Target, a bacterial DUF4276 family protein (possibly a single domain of it): MKLFPIVEGHGKVAAVPVLLRRLLWDHALCFGMDVGAPIRRTSSQFRREDEVRRMFRLALLQPDCAAVLLLFDGEDDCPYELAAKVRNWAQAEAGKTPCEVVIAYRDYETWFLASVESLRGRWSIADDVLAPVDPEAKRDAKGALAEFMPRSRAYSETGDQDAMSAVFDMALAHQRNRSFRKLVKAVGDLARQLGQTVPAWPPVGWQQ

Starting design, a 69-residue minibinder: MRRRRRRLRRILRRLRRRLARLRREYRKVRRKMEGDEYDADNIAQLKQLEREFSEVFRLYRKYAREARR

Folding the sequences together gives this model.
């Protein structure tokens, strides 16, 4: 059974499968599922009904597609209203196929910012950095993350997003960031809908 | 028909064993990374294990569908 992500941005194509496998394989111990190659769409496409319905139909045509996750940046939109709208459009195509919509608020990199202490000593990030008090207040999470790095080692979505997704402290991100908690919940819900046995979820020690 | 079913069962057993080994190797790399051994080599190994698992998983699903015919 495969979970097919539909994502925004080139970095997420490499990064999201890494993150989802960490959740499914390492924490849920769910090796009965795998993650499909992501379908990439633009920010504007996620905000148009005809495009969301089309991308969902494309995911359903993929071999062994059992569930679909739409994951994209919230930017300046209301994440509650945007997610509800996109979910309604996707549901029109889903039939019985499990589907979740997750907004990374404000950006995917906000999850790295919320756990930046766990990245110390990597990517030339200093050993004394602290997460912002409110990581979601940072409108430009990529820029905020890059400020912890020297100019010669600037953050790259295509070069660093997957590697950071492999190592950041998900428990810290879960404790500090509402949109990451929604991702973790969505992955657990999809696994259960596919008949997988999911242990304590969220994982023990991740609770706020 | 009998030969085809026997061949498919042998293929599926071999693929299940490969998936089980890859699962154990993935978990070992994850635990190393939790022990502060999160360098470029461990990340590269993780990504290689993911690619290999996905290919073997794809083959297992293909032959499992054929065995149900």
């Amino acid at each position: 059974m495969k979970l097919f992500p539909i994502v925004e941005g080139h970095g997420k194509v490499a990064a999201v499968p890494v993150l989802l496998r960490r959740l499914l394989w390492d924490h849920a111990l769910c090796f009965g599922m795998d993650v499909g190659a992501p379908i990439r769409r633009t920010s504007s496409q996620f905000r148009r009904e005809d495009e969301v319905r089309r991308m969902f139909r494309l995911a359903l045509l993929q071999p062994d597609c059992a569930a679909v996750l739409l994951l994209f940046d919230g930017e300046d939109d209301c994440p509650y209203e945007l997610a509800a709208k996109v979910r309604n459009w996707a549901q029109a195509e889903a039939g019985k196929t499990p589907c979740e919509v997750v907004i990374a608020y404000r950006d995917y990199e906000t999850w790295f910012l919320a756990s930046v202490e766990s990245l110390r000593g990597r990517w030339s990030i200093a050993d004394d950095v602290l997460a912002p008090v409110d990581p979601e207040a940072k409108r430009d999470a990529k820029g905020a993350l890059a400020e912890f790095m020297p100019r010669s080692r600037a953050y790259s979505e295509t070069g660093d997003q997957d590697a950071m997704s492999a190592v950041f402290d998900m428990a810290l991100a879960h404790q500090r960031n509402r949109s990451f908690r929604k991702l973790v919940k969505a992955v657990g819900d999809l696994a259960r809908q596919l008949g997988q046995t999911v242990p304590a979820w969220p994982p023990v020690g991740w609770q706020q | 028909m009998r030969r085809r079913r026997r061949r498919l069962r042998r293929i599926l057993r071999r693929l299940r064993r490969r998936l089980a080994r890859l699962r154990r190797e993935y978990r070992k790399v994850r635990r190393k990374m939790e022990g502060d051994e999160y360098d470029a080599d461990n990340i590269a190994q993780l990504k290689q294990l993911e690619r290999e698992f996905s290919e073997v998983f794809r083959l297992y699903r293909k032959y499992a569908r054929e065995a149900r015919r």

The binder lays two helices and their connecting loop across the target. Helix 1 meets a patch around the target's Trp25, Asp26 and Phe31, while the loop touches its Arg122. Helix 2 runs from the target's Ala163 past Arg21 to the strand residues Met1, Lys2, Met33 and Asp34, then on to Asp64. All structures and changes in binding described here are computational predictions, unconfirmed by measurement.

## Step 1: Y38D

What happens when the binder's loop tyrosine becomes aspartate?

Result: Y38D is predicted to be severely damaging. Tyr38 packs against the target's Arg122, whereas the variant has no reliable binding pose. Aspartate could complement arginine's charge, but probably cannot replace the ring's broad surface. The starting design remains the current lead.

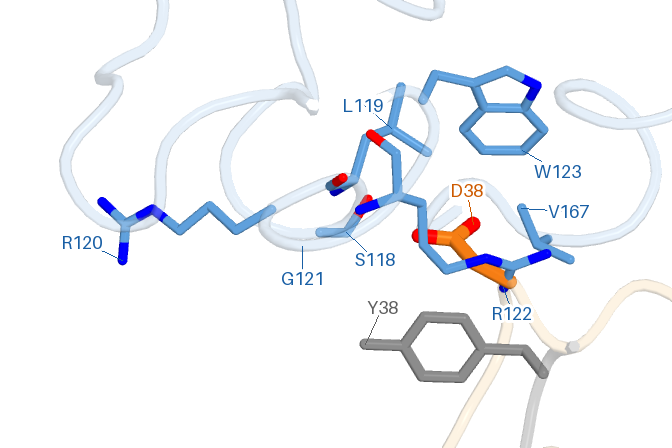
Y38D overlaid on the lead's pose near target Arg122 and Trp123, with the old side chain gray, the new one orange and target residues blue. Throughout, dashed lines are the polar contacts of just the one model drawn; the description keeps to bonds found in a majority of the models.

## Step 2: A40S + E50R

How does helix 2 take a serine and a charge reversal together?

Result: The pair is computed to be strongly unfavorable, with no dependable pose. Binder Ala40 has no steady contact, but Glu50 forms a salt bridge with the target's Arg21. Repulsion between arginines is plausible, although the two swaps cannot be separated here.

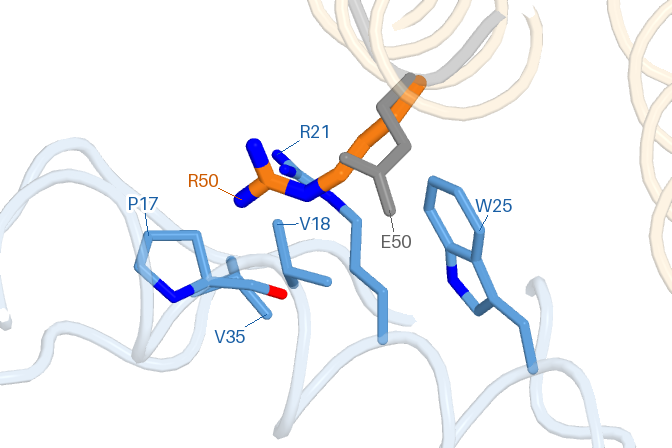
E50R overlaid on the lead's pose near target Arg21 and Trp25.

## Step 3: L19K

Can lysine stand in for this helix 1 leucine?

Result: L19K is predicted to be tolerated, without a gain, so it is not kept. Leu19 makes no lasting contact, and Lys19 only grazes the target's Phe31. Elsewhere, binder Tyr26 picks up target Asp26, while binder Arg27 leaves Phe31.

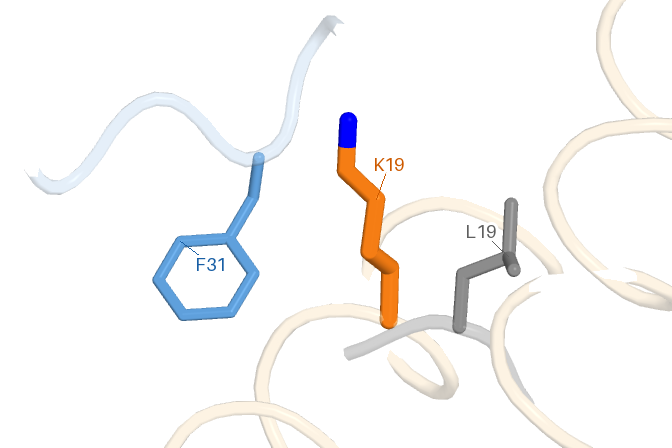
L19K beside target Phe31.

## Step 4: F57Y

What does adding a hydroxyl to this helix 2 ring do?

Result: The swap is computed to be unfavorable. Phe57 nestles among the target's Met1, Lys2, Gly32, Met33 and Asp34, but with tyrosine the placement becomes uncertain. This close-fitting spot may lack room or a hydrogen-bond partner for the hydroxyl.

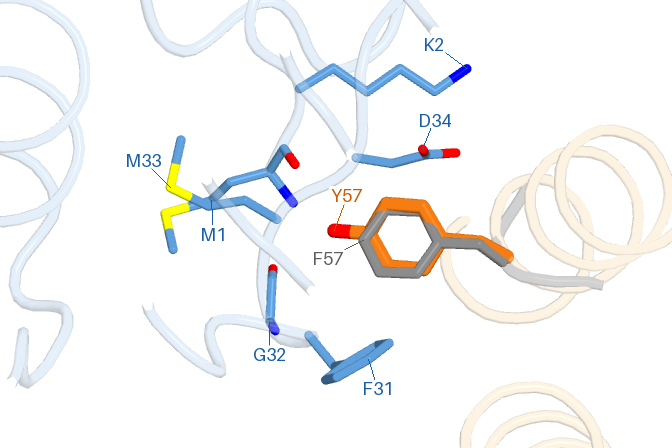
F57Y overlaid on the lead's pose among target Met1, Lys2, Met33 and Asp34.

## Step 5: A40D

How does an acid fare at the start of helix 2?

Result: A40D is predicted to be highly damaging, and no clear pose emerges. Ala40 has no steady target contact, so lost contacts do not explain this. It also cautions against blaming step 2 on E50R alone.

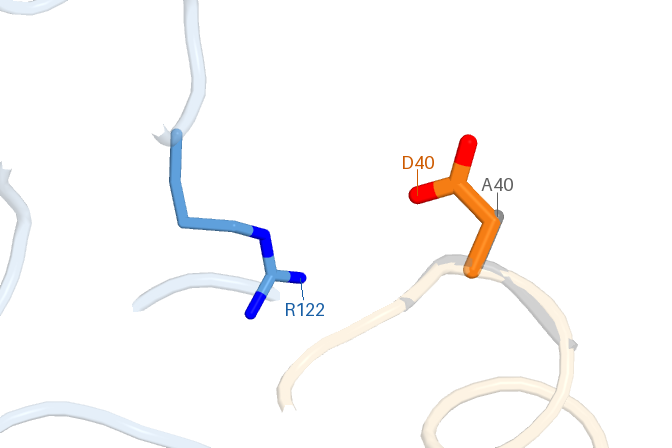
A40D overlaid on the lead's pose near target Arg122.

## Step 6: D39E + I43A

What follows from a longer loop acid and a smaller helix 2 side chain?

Result: Together they are computed to be very unfavorable, leaving the pose unresolved. Binder Asp39 makes no regular contact, while Ile43 rests on the target's Ala163. Alanine may leave a gap there, though neither swap is tested alone.

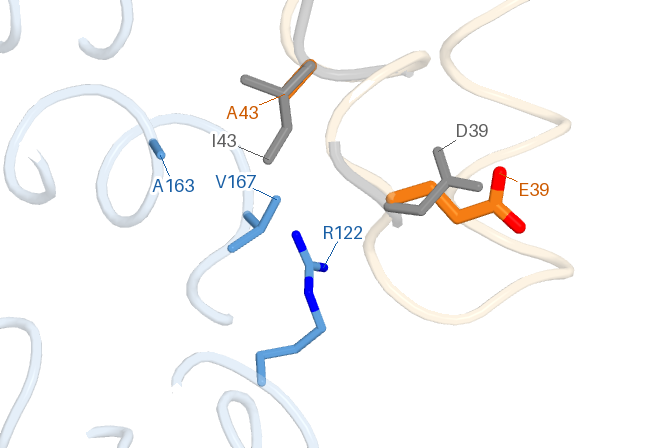
D39E + I43A overlaid on the lead's pose near target Arg122, Ala163 and Val167.

## Step 7: L46M

Can methionine replace leucine in helix 2?

Result: The prediction is that L46M is severely damaging. Leu46 only brushes the target's Ala166, yet the variant has no trustworthy pose. So light a contact does not account for the loss.

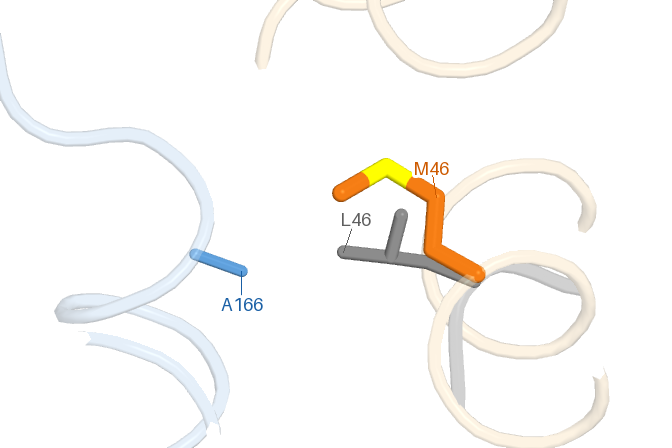
L46M overlaid on the lead's pose near target Ala166.

## Step 8: R30K

Are arginine and lysine interchangeable at this helix 1 position?

Result: R30K is computed to be unfavorable. Despite lying near the target's like-charged Arg22, Arg30 makes a salt bridge with Asp26 and a hydrogen bond to Ala166's backbone. The variant adopts another pose, with Lys30 pairing with target Asp134. Arginine's branched tip may link partners that lysine's single amine cannot.

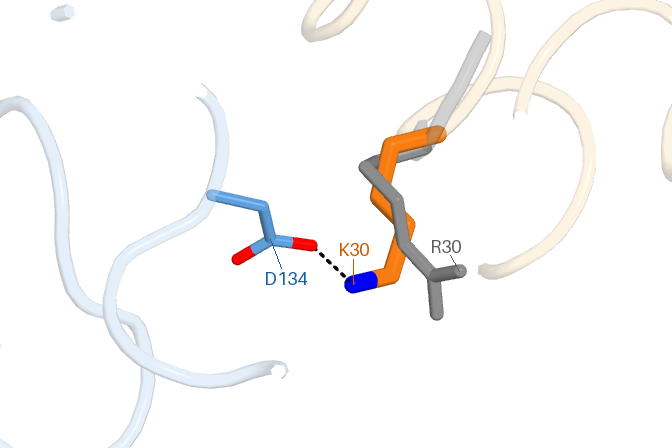
R30K near target Asp134, with the old binder overlaid on the new pose.

## Step 9: R23F

What if an arginine on helix 1 becomes an aromatic ring?

Result: R23F is predicted to be advantageous and becomes the current lead. Arg23 touches only the target's Phe31, while Phe23 packs on Trp25, Leu29 and Phe31. Covering this nonpolar patch likely outweighs two losses: binder Arg27's contact with Phe31 and binder Arg30's salt bridge with target Asp26.

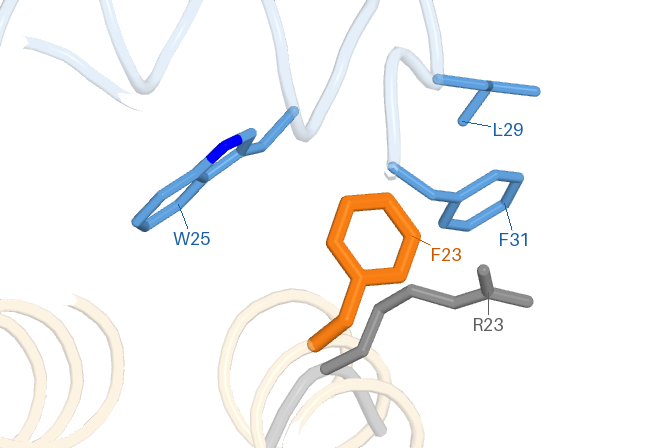
R23F beside target Trp25, Leu29 and Phe31.

## Step 10: M33L + I43F

How do two hydrophobic swaps on either side of the loop fare?

Result: This pair is computed to be favorable, and both swaps join the current lead. Met33 and Ile43 both touch the target's Val167 in the previous lead. Now Leu33 makes a backbone hydrogen bond to target Arg122, and Phe43 spreads over Asp162, Ala163 and Ala166.

Binder Asp36 also bonds to Arg122 through backbone, and Tyr38 gains target Trp123 and Ala163, while Phe23 and Arg27 lose target Leu29. The loop region seems better seated, but neither swap can take sole credit.

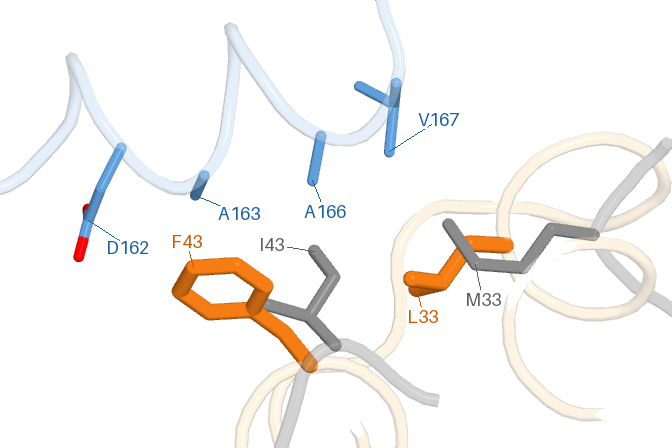
M33L + I43F near target Asp162, Ala163, Ala166 and Val167.

## Step 11: F43K

What does a positive charge do at position 43?

Result: F43K is predicted to be badly damaging, with no convincing pose. Lysine might pair with the target's Asp162, but Phe43 also covers Ala163 and Ala166. Those small nonpolar residues probably suit a hydrophobic partner better.

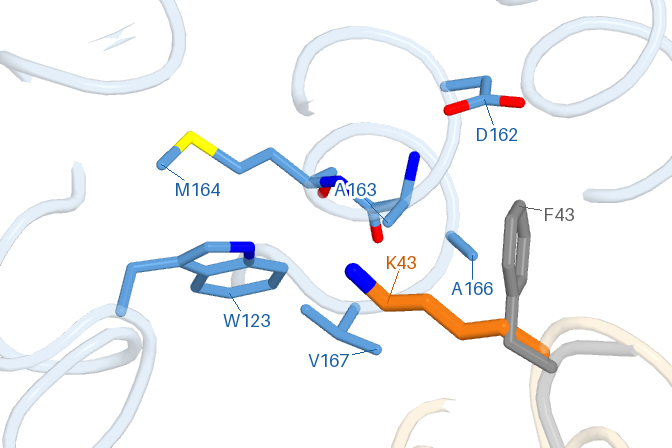
F43K overlaid on the lead's pose near target Asp162, Ala163 and Ala166.

## Step 12: F53Y

How is a hydroxyl received in the middle of helix 2?

Result: F53Y is predicted to be tolerated, and the current lead stands. Phe53 packs on the target's Trp25 and Asp34. Tyr53 keeps Trp25 and trades Asp34 for a hydrogen bond to Phe31's backbone, apparently an even exchange.

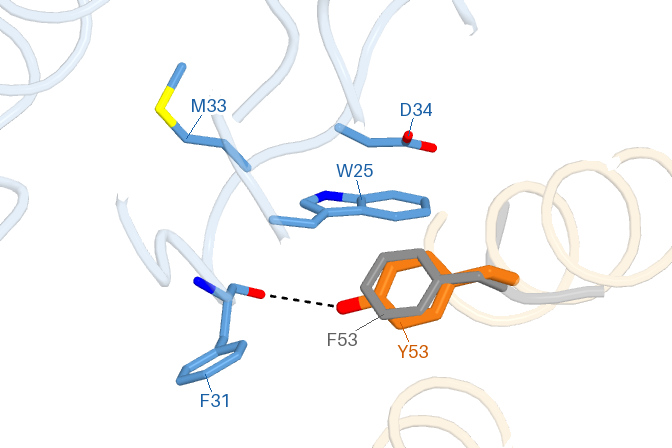
F53Y beside target Trp25, Phe31 and Asp34.

## Step 13: R65K

Does the choice of basic residue matter near the end of helix 2?

Result: The swap is computed to be neutral and is not adopted. Arg65's salt bridge to the target's Asp64 disappears with lysine. Binder Phe23 gains target Leu29 and Lys47 gains Val18, while binder Asp36 loses its bond to Arg122.

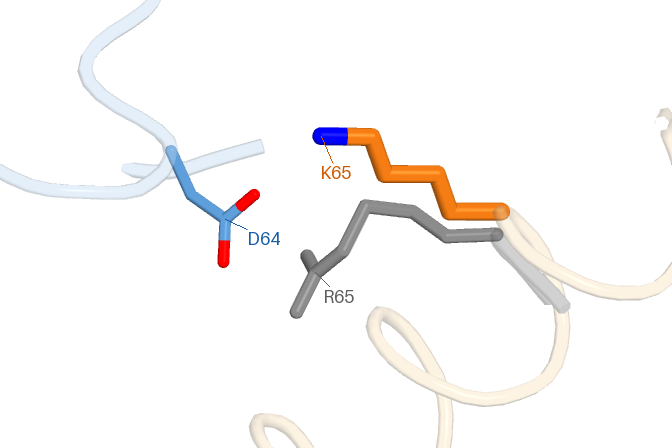
R65K near target Asp64.

## Step 14: E37Q + R65V

What about removing a charge from both the loop and helix 2?

Result: The combination is predicted to be tolerated, leaving the current lead unchanged. Glu37 only skims the target's Arg122, and neither Gln37 nor Val65 holds a steady contact. Again, Arg65's bridge to target Asp64 looks dispensable.

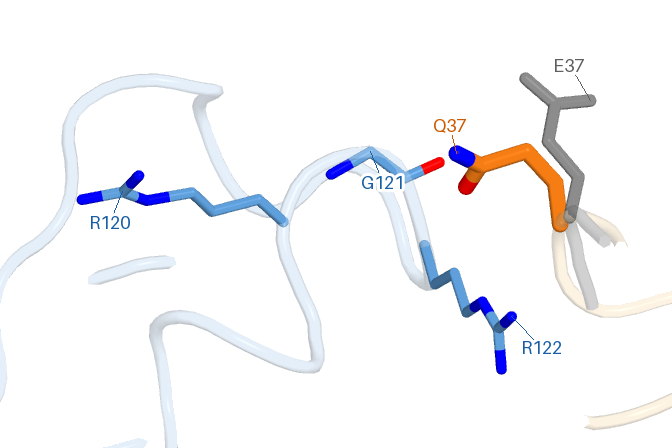
E37Q near target Arg120, Gly121 and Arg122.

## Step 15: Y26Q

Can glutamine take over from the tyrosine on helix 1?

Result: Y26Q is computed to be strongly unfavorable, and the binder cannot be placed reliably. Tyr26 lies against the target's Trp25. Glutamine can form hydrogen bonds, but offers much less flat surface, which is probably what the tryptophan needs.

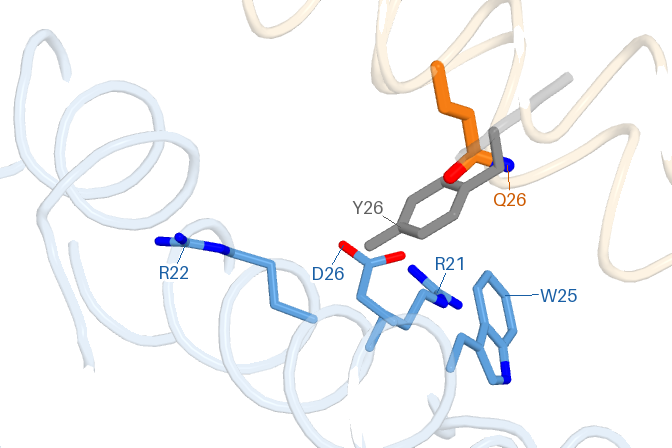
Y26Q overlaid on the lead's pose near target Arg22, Trp25 and Asp26.

## Step 16: R27F

What happens when the neighboring arginine becomes phenylalanine?

Result: R27F is predicted to be advantageous and enters the current lead. Arg27's salt bridge with the target's Asp26 gives way to Phe27 packing on Trp25, Asp26 and Phe31. Asp26 gains a hydrogen bond from binder Tyr26 and a salt bridge from Arg30, while losing one from Arg31.

Binder Ser54 loses its hydrogen bonds to target Arg21 and Asp34. Fuller coverage of the aromatic patch plausibly more than compensates.

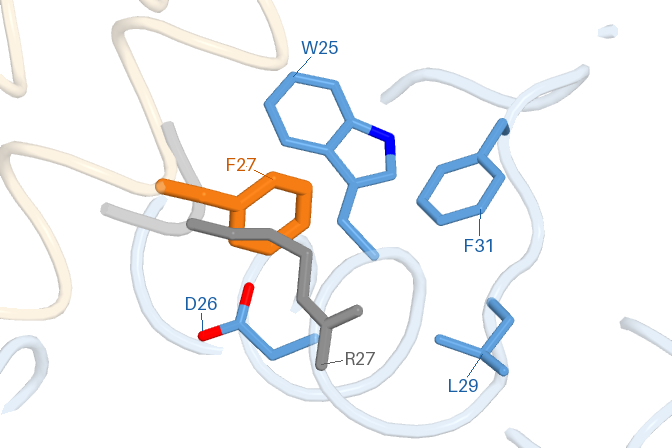
R27F beside target Trp25, Asp26 and Phe31.

## Step 17: F23Y

How does tyrosine compare with phenylalanine at position 23?

Result: F23Y is computed to be very unfavorable. Tyr23 keeps the target's Trp25 and Phe31 and adds a hydrogen bond to Trp25's backbone. New salt bridges also link binder Arg31 to target Asp26 and binder Glu34 to target Arg22.

However, binder Phe27 loses both target rings, and Tyr26 loses its bond to Asp26. The added polar contacts seem to come at the expense of more valuable packing.

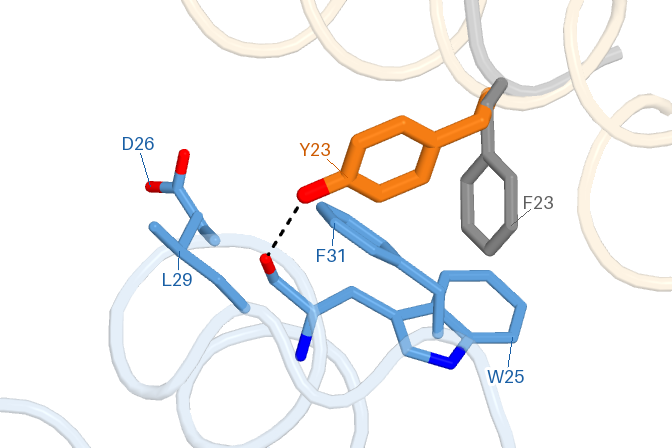
F23Y beside target Trp25 and Phe31.

## Step 18: Y38F

Does the loop tyrosine need its hydroxyl?

Result: Y38F is predicted to be tolerated, with no advantage, and is not kept. Tyr38 packs on the target's Arg122, Trp123 and Ala163, while Phe38 packs on Trp123 and Val167. Together with step 1, this suggests the ring matters more than the hydroxyl.

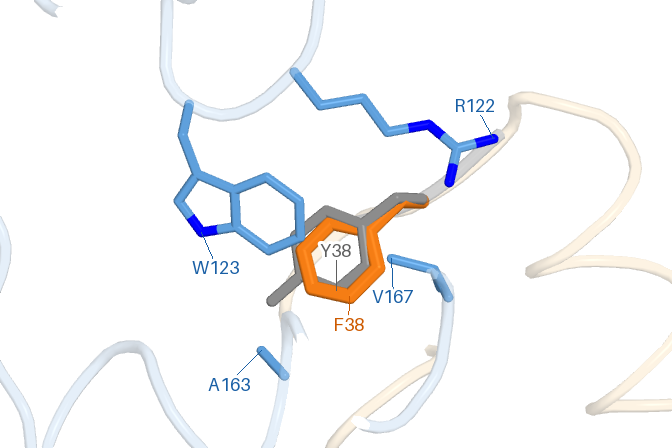
Y38F near target Arg122, Trp123, Ala163 and Val167.

## The overall best design

The best design carries R23F + R27F + M33L + I43F. It is computed to be far more favorable than the start, with a confidently modelled interface.

Its sequence: MRRRRRRLRRILRRLRRRLARLFREYFKVRRKLEGDEYDADNFAQLKQLEREFSEVFRLYRKYAREARR

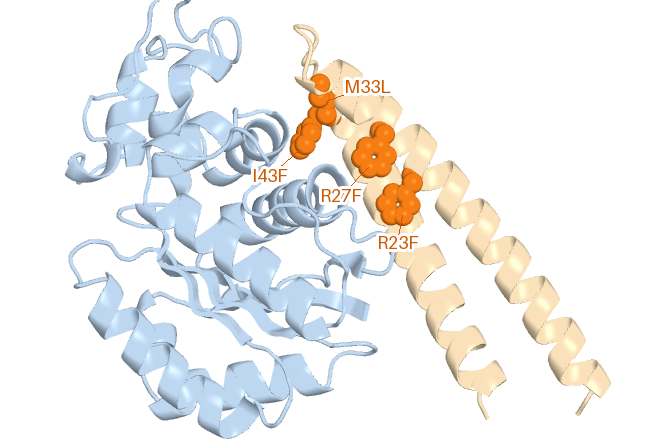
The final complex, with the target pale blue, the binder pale orange and the side chains that differ from the start as orange spheres.

## What this target wants

The predictions favor an aromatic cluster on helix 1, with Phe23, Tyr26 and Phe27 covering the target's Trp25 and Phe31 patch. Beside it, they prefer arginine at binder position 30, linking target Asp26 and Ala166. Around the loop, they favor tyrosine or phenylalanine at 38 and the Leu33 and Phe43 pairing, with Phe43 over target Ala163 and Ala166.

On helix 2, the models favor Phe57 against the target's strands and accept either ring at 53. Binder Glu50, Lys47 and Arg61 complement target Arg21, Asp162 and Asp64, respectively, though none is tested alone. Positions 19, 37 and 65 appear permissive.

The predictions argue against glutamine at 26, aspartate at 38, lysine at 30 or 43, and tyrosine at 23 or 57. Ala40 and Leu46 are also best retained, despite having little contact. Overall, well-placed nonpolar rings are predicted to serve this target better than extra polar contacts that disturb their packing.